Mutating an antibody against SecB

Our target is SecB, a chaperone of bacterial protein export, here from an unclassified Psychrobacter. The site combines a strand, a histidine-bearing helical stretch and a loop containing prolines.

The target sequence is: MKHHPIQLKSIQIKKLYLEVFNKSLSDKEDFDVDLQFKIGSKLPEDNKDIIIVNFICNVQKVEGFQIEVNLFGIFEIEGEFPRDKVEHWAHHNAPLILLPYVRENVASLCVRSDLDFHLPLIEVPTFRYEK

Our starting antibody Fv is: VH: EVQLQQSGPELVKPGASVKVSCKASGYTSDDYFMYWVKQNHGESLEWIAYIDEELRVRFYNQKFQGKATVTLDKSSSTAFMHLNSLTSEDSAVYYCARGKRSFEFWGQGTLVTVSA VL: QAVVTQESALTTSPGETVTLTCRSSTGAVTDGFNVNWVQEKPDHLFSGLIGVTNYRFPGVPARFSGSLTGDKAVLTITGAQTEDEAIYFCALYFIADIVFGGGTKLTVL

This is the structural model for those sequences.
Amino acid sequence: MKHHPIQLKSIQIKKLYLEVFNKSLSDKEDFDVDLQFKIGSKLPEDNKDIIIVNFICNVQKVEGFQIEVNLFGIFEIEGEFPRDKVEHWAHHNAPLILLPYVRENVASLCVRSDLDFHLPLIEVPTFRYEK
Amino acid sequence: EVQLQQSGPELVKPGASVKVSCKASGYTSDDYFMYWVKQNHGESLEWIAYIDEELRVRFYNQKFQGKATVTLDKSSSTAFMHLNSLTSEDSAVYYCARGKRSFEFWGQGTLVTVSA
Amino acid sequence: QAVVTQESALTTSPGETVTLTCRSSTGAVTDGFNVNWVQEKPDHLFSGLIGVTNYRFPGVPARFSGSLTGDKAVLTITGAQTEDEAIYFCALYFIADIVFGGGTKLTVL
């Protein structure tokens, strides 16, 4: 089996936040949800084979609830990979690898507070298949 | 064909707020995004936010979080963008756009001028 | 974050084929991207041309086509016309952002 030259080594939770302001408003289906993703990456100067990718997901239903999931993926370049493409991979591919973990943490927080909310399936440009 | 009609130009003082409207007419589908875009004096474009009408999700550019709030009134087919705490850096032409995950149709633009 | 780069200006003649390019500072523009092309005509008249990299919107002339070539997105105008003189923007959808290129001013002489 030949595996990808960049491997996910760990996921570190930086912050899990849920606040419910009003449960009955949280369940109203006619309330829109505000969603924001923040993606950051860093290649440590003391180890050029490490890629650190930060994925922050903010969800807010005004007057209902607020969620923040902040996590880091630590990736290692273990094989041959074009170094001039590392930043692109970190901004495009790595967040897609991390998104399921973000989604799971959002779902777990919602279950614990009896919220009927799921992070929607978001069509993103880097993984479009035939429609 | 969809047409987007935006509200007229705004001249406001620093610290004020403005609300820009964007009314859609013509045939529309229920599987569309409504976008807001800023055009700066250097003619560069910045995406502000979009509304995924089907999923009822509003997705924001982090640069405009806290600055812009976008809403959609489906009964009137009108989208709104509210800009708060205006500064001279907010002086620009603002556009709405619409499409199925695309910038197919555009409004005529709304000039916002922030002047003391 | 990513910077999307286009030629600042291009000149062509009526009937010629012209190619406009769209690059990402962070790497190749692959078939996973949603690439949009938008035309700005004089007096700030914006209209969409292409979505999802190669889908031409209804009413857009057949001379406009979108594709990927090498590591970049491309808008091709086959048989340019004088009315095609405009500024052309590409937009790339990233997971957390949508980024417009700086625009290409096309002159048709």

Antibody residues carry H: for heavy or L: for light and are numbered sequentially along each chain; target residues have no prefix. Every structure and change in binding here is predicted, not measured. Each variant is compared with the best design so far, the template.

We begin with H:Arg58Gly and L:Gly27Asp. H:Arg58, in CDR-H2, touches Asp32, forms a salt bridge with Asp34 and pairs its backbone with Val33 and Leu35; the backbone of L:Gly27 hydrogen-bonds to His88. So, this variant versus the template: it is predicted to bind far more weakly. No reliable pose emerges. Glycine may loosen the strand pairing besides removing the charge, though the aspartate could also contribute.

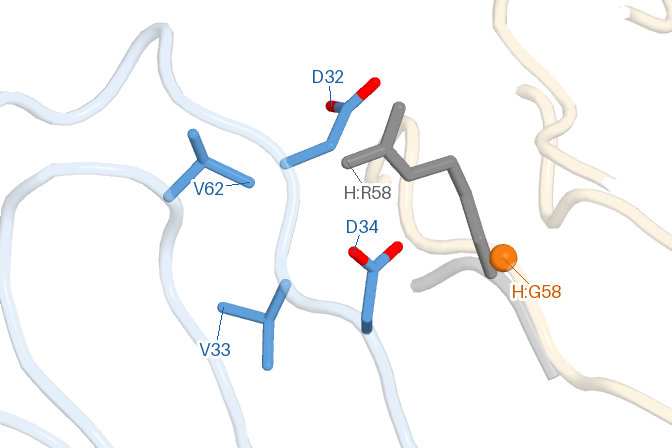
H:Arg58Gly beside Asp32, Val33, Asp34 and Val62, with old side chains gray, new ones orange and target residues blue. Dashes in these pictures mark polar contacts in a single prediction; the discussion ignores those that don't recur across predictions.

Next come L:Thr26Leu and L:Val52Arg. The threonine, in CDR-L1, hydrogen-bonds to His88, while the valine, in CDR-L2, has no consistent contact. Against the target, the variant is predicted to perform on par with the template, which we keep. Leucine touches His88, His92 and Phe127, perhaps trading a hydrogen bond for packing, and the arginine finds no steady partner.

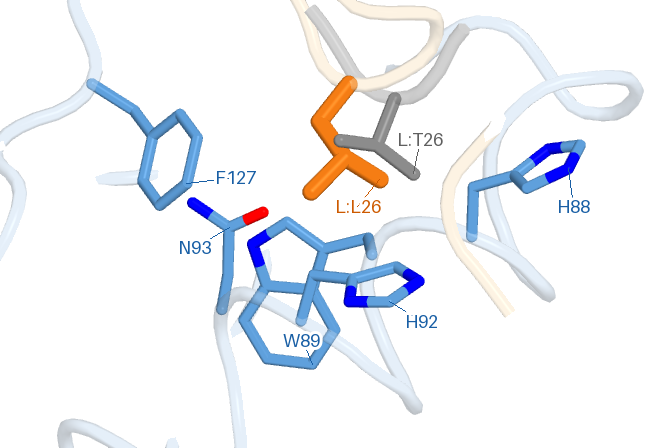
L:Thr26Leu with His88, Trp89, His92 and Phe127.

Now take H:Arg56Phe with L:Ile95Val. H:Arg56 forms a salt bridge with Asp32 and hydrogen-bonds to Asp30 and Val33. L:Ile95, in CDR-L3, nestles among Phe37, Ile39, Phe55, Pro95 and Leu96. For this binder, the pair is predicted to hinder binding. The pose is uncertain, but either losing a charge beside the aspartates or underfilling the hydrophobic patch could be responsible.

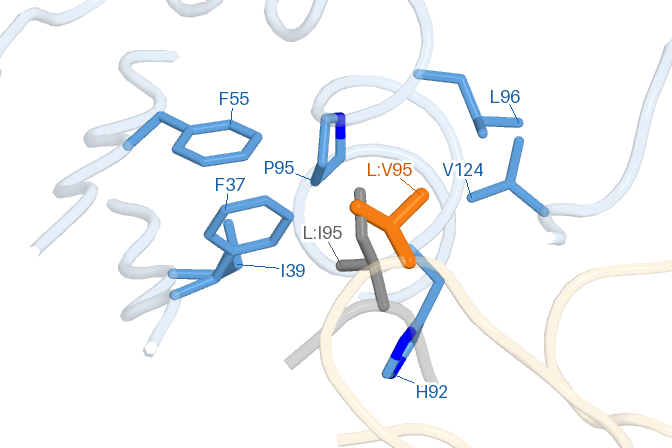
L:Ile95Val among Phe37, Ile39, Phe55, Pro95 and Leu96.

H:Val57Ala and L:Phe94Val change residues that rest against Leu35 and His92, respectively. This variant loses a great deal of predicted affinity and cannot be placed with confidence. Both side chains shrink, so lost packing is plausible, but we cannot separate their effects.

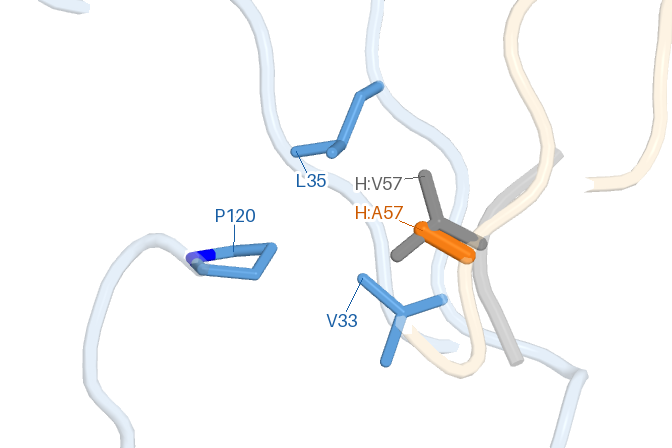
H:Val57Ala near Val33, Leu35 and Pro120.

In CDR-L1, we try L:Gly32Trp and L:Phe33Ser. Both original residues graze Pro125 and Thr126, with the glycine also near Val124 and the phenylalanine near His88. Set beside the template, the variant is expected to bind more weakly. Tryptophan lies against Val124, while serine makes no lasting contact. Perhaps the loop needs glycine's flexibility or phenylalanine's bulk.

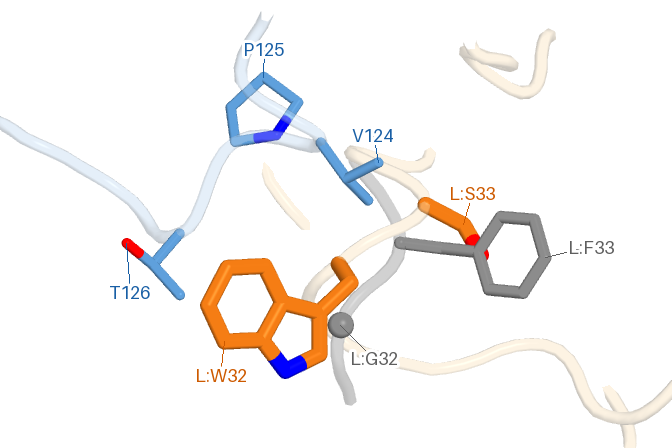
L:Gly32Trp and L:Phe33Ser beside Val124, Pro125 and Thr126.

In CDR-L3, we try L:Tyr93Asn and L:Ile95Glu. The tyrosine brushes Pro125, and the isoleucine occupies the hydrophobic patch. Against the target, this variant performs far worse than the template in the prediction. There is no dependable pose, but burying a carboxylate among nonpolar residues would probably be costly, and losing the ring may add to that.

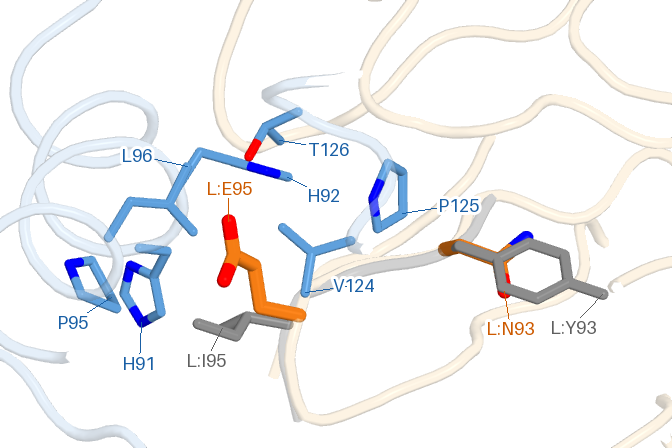
L:Ile95Glu and L:Tyr93Asn with His92, Pro95, Leu96 and Pro125.

H:Arg58Met and L:Ile95Tyr revisit the Asp34 salt bridge and the same patch. Together they are predicted to hinder binding severely, leaving the pose unresolved. Methionine cannot form the bridge, and tyrosine may be too bulky for the space isoleucine fills.

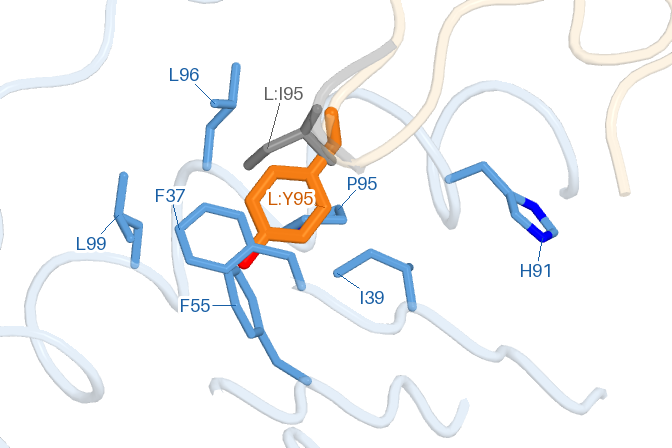
L:Ile95Tyr among Phe37, Ile39, Phe55, Leu96 and Leu99.

Now consider L:Ala28Ser and L:Phe94Asn. The alanine just reaches His88, and the phenylalanine leans on His92. The variant loses predicted affinity. Yet serine touches Lys85 and bonds through its backbone to His88, while asparagine hydrogen-bonds to His92. These polar contacts may not repay the loss of nonpolar packing.

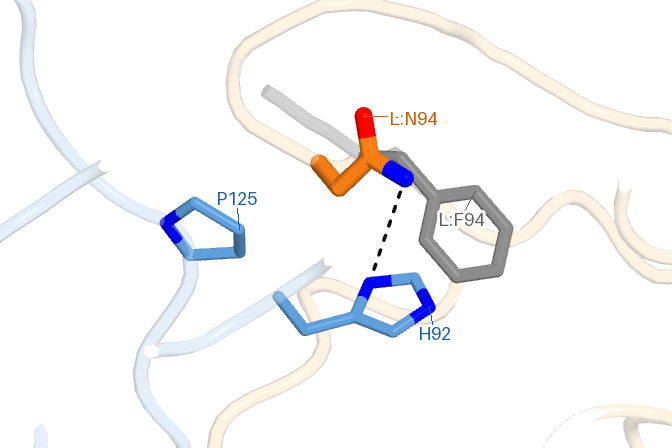
L:Phe94Asn with His92 and Pro125.

L:Phe33Tyr and L:Phe94Tyr each add a hydroxyl, one to the ring skimming His88, Pro125 and Thr126, the other to the ring on His92. So, variant versus template: predicted binding is far weaker. Without a trustworthy pose, contacts cannot tell us why.

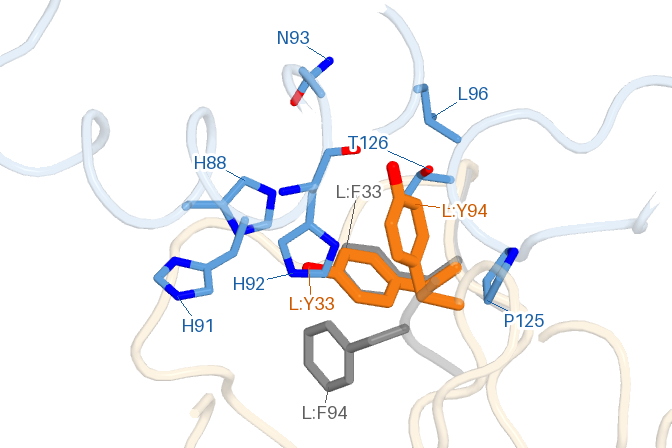
L:Phe94Tyr and L:Phe33Tyr near His88, His92, Pro125 and Thr126.

Next are L:Asp31Met and L:Val52Thr. The aspartate lightly contacts Arg128, and the valine has no regular partner. The variant is computed to perform about as well as the template, so we still keep the starting design. Methionine only grazes Thr126 and threonine stays unengaged, suggesting that both positions are peripheral in this pose.

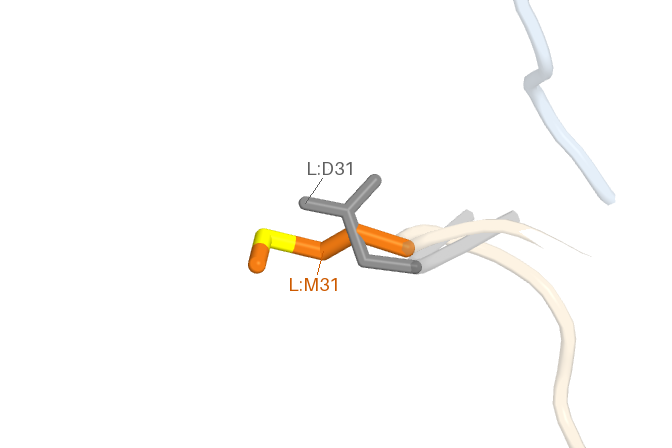
L:Asp31Met, with no target residue close enough to draw.

We turn to H:Arg58Tyr and L:Thr26Tyr, replacing the arginine bridged to Asp34 and the threonine bonded to His88. For this binder, the pair helps predicted binding, and it becomes the template.

The pose shifts. H:Tyr58 lies against Asp34 and Gln36, and its backbone now pairs with Leu35 and Phe37, two residues further along the target strand. H:Arg56 likewise moves from Val33 to Leu35 and adds a salt bridge to Asp34. L:Tyr26 meets Lys85, Glu87 and His88. A plausible reading is that tyrosine supports this new register better than glycine or methionine while H:Arg56 takes over the charge pairing, but neither mutation is tested alone.

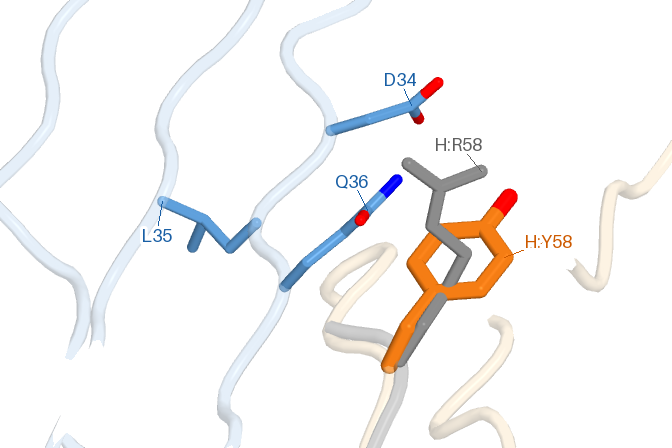
H:Arg58Tyr beside Asp34, Leu35 and Gln36.

On this template we make L:Tyr26His and L:Phe94Val. The tyrosine contacts Lys85, Glu87 and His88, and the phenylalanine now touches His88 and His92. The variant gains predicted affinity, and both mutations carry forward.

Histidine hydrogen-bonds to the backbone of Asp84, and valine sits against His91 and His92. Nearby, L:Ile95 gains contact with His92 and Pro95, and L:Ala96 forms a backbone hydrogen bond with His91. The smaller valine may let CDR-L3 settle against the helix. Its earlier poor showing could therefore reflect the accompanying H:Val57Ala or the different pose.

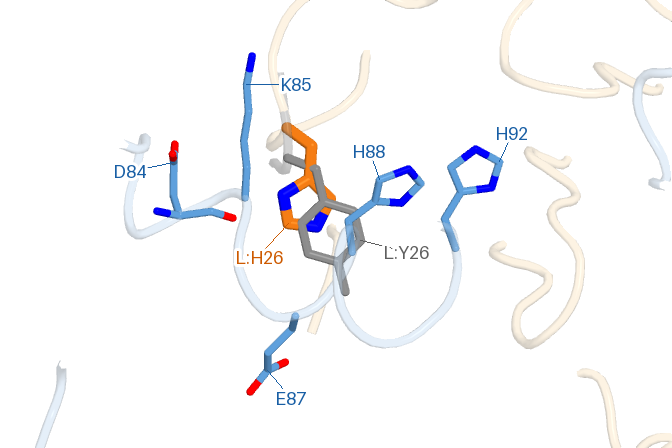
L:Tyr26His with Asp84, Lys85, Glu87 and His88.

Now we try H:Arg56Lys and H:Tyr58Phe. The arginine bridges Asp32 and Asp34, and the tyrosine lies along Asp34 and Gln36. Compared with the template, the variant is predicted to bind far more weakly. Lysine keeps both salt bridges, losing only the packing against Asp32, and phenylalanine keeps tyrosine's contacts. The guanidinium or the hydroxyl may matter, but the contacts do not explain so large a drop.

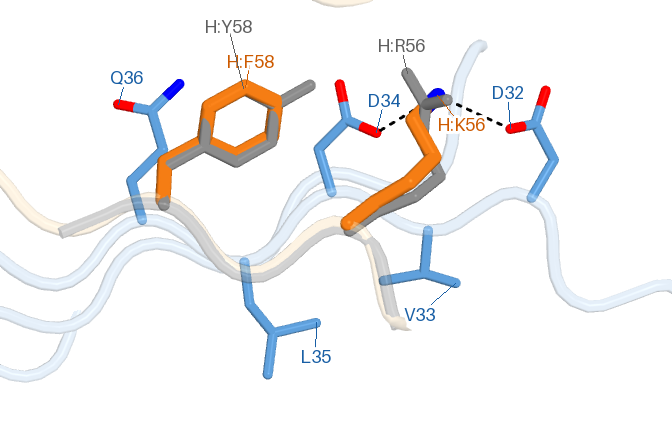
H:Arg56Lys and H:Tyr58Phe along the target from Asp32 to Gln36.

H:Tyr50Phe and L:Tyr93Phe alter two rings at Pro125, the first barely reaching it and the second resting on it. Against the target, this variant is predicted to perform far worse than the template. Both new rings contact Pro125, but H:Arg56 loses its Asp32 salt bridge, H:Leu55 leaves Pro120 and L:Asn34 no longer packs against Pro125. One or both hydroxyls may help position the loops.

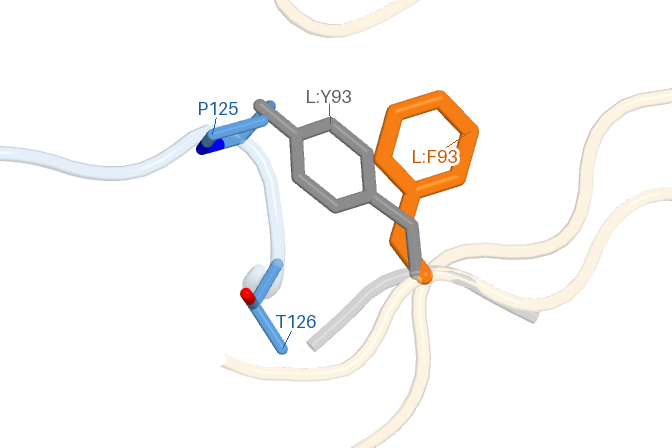
L:Tyr93Phe beside Pro125 and Thr126.

The best design overall thus carries H:Arg58Tyr, L:Thr26His and L:Phe94Val. It is predicted to bind far better than the start, with a confidently modelled interface.

Its sequence is: VH: EVQLQQSGPELVKPGASVKVSCKASGYTSDDYFMYWVKQNHGESLEWIAYIDEELRVYFYNQKFQGKATVTLDKSSSTAFMHLNSLTSEDSAVYYCARGKRSFEFWGQGTLVTVSA VL: QAVVTQESALTTSPGETVTLTCRSSHGAVTDGFNVNWVQEKPDHLFSGLIGVTNYRFPGVPARFSGSLTGDKAVLTITGAQTEDEAIYFCALYVIADIVFGGGTKLTVL

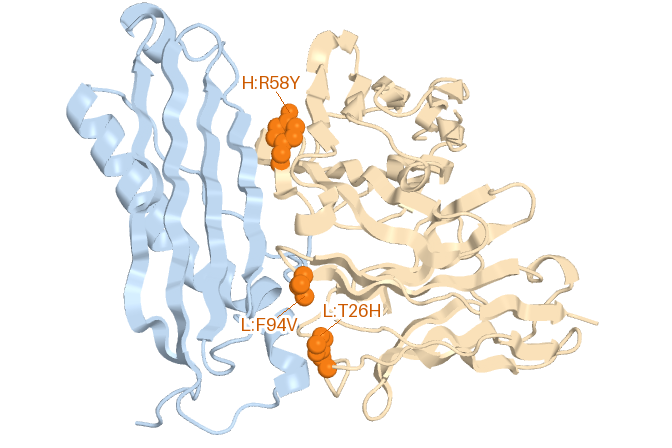
The final complex, with the target pale blue, the binder pale orange and side chains that differ from the start as orange spheres.

So what does SecB want from a binder? Along its strand, the predictions favor backbone pairing with Leu35 and Phe37, with H:Arg56 facing Asp32 and Asp34, nonpolar H:Val57 beside it, and H:Tyr58 over Gln36. At the helix, they favor a hydrogen-bonding L:His26, a compact nonpolar L:Val94 and a hydrophobic L:Ile95. At the loop, they retain L:Tyr93 against Pro125 and H:Arg101 paired with Glu123.

They argue against shrinking, enlarging or charging L:Ile95, replacing H:Arg56, and stripping hydroxyls from the interface tyrosines. Because the mutations come in pairs, each of these preferences remains an inference.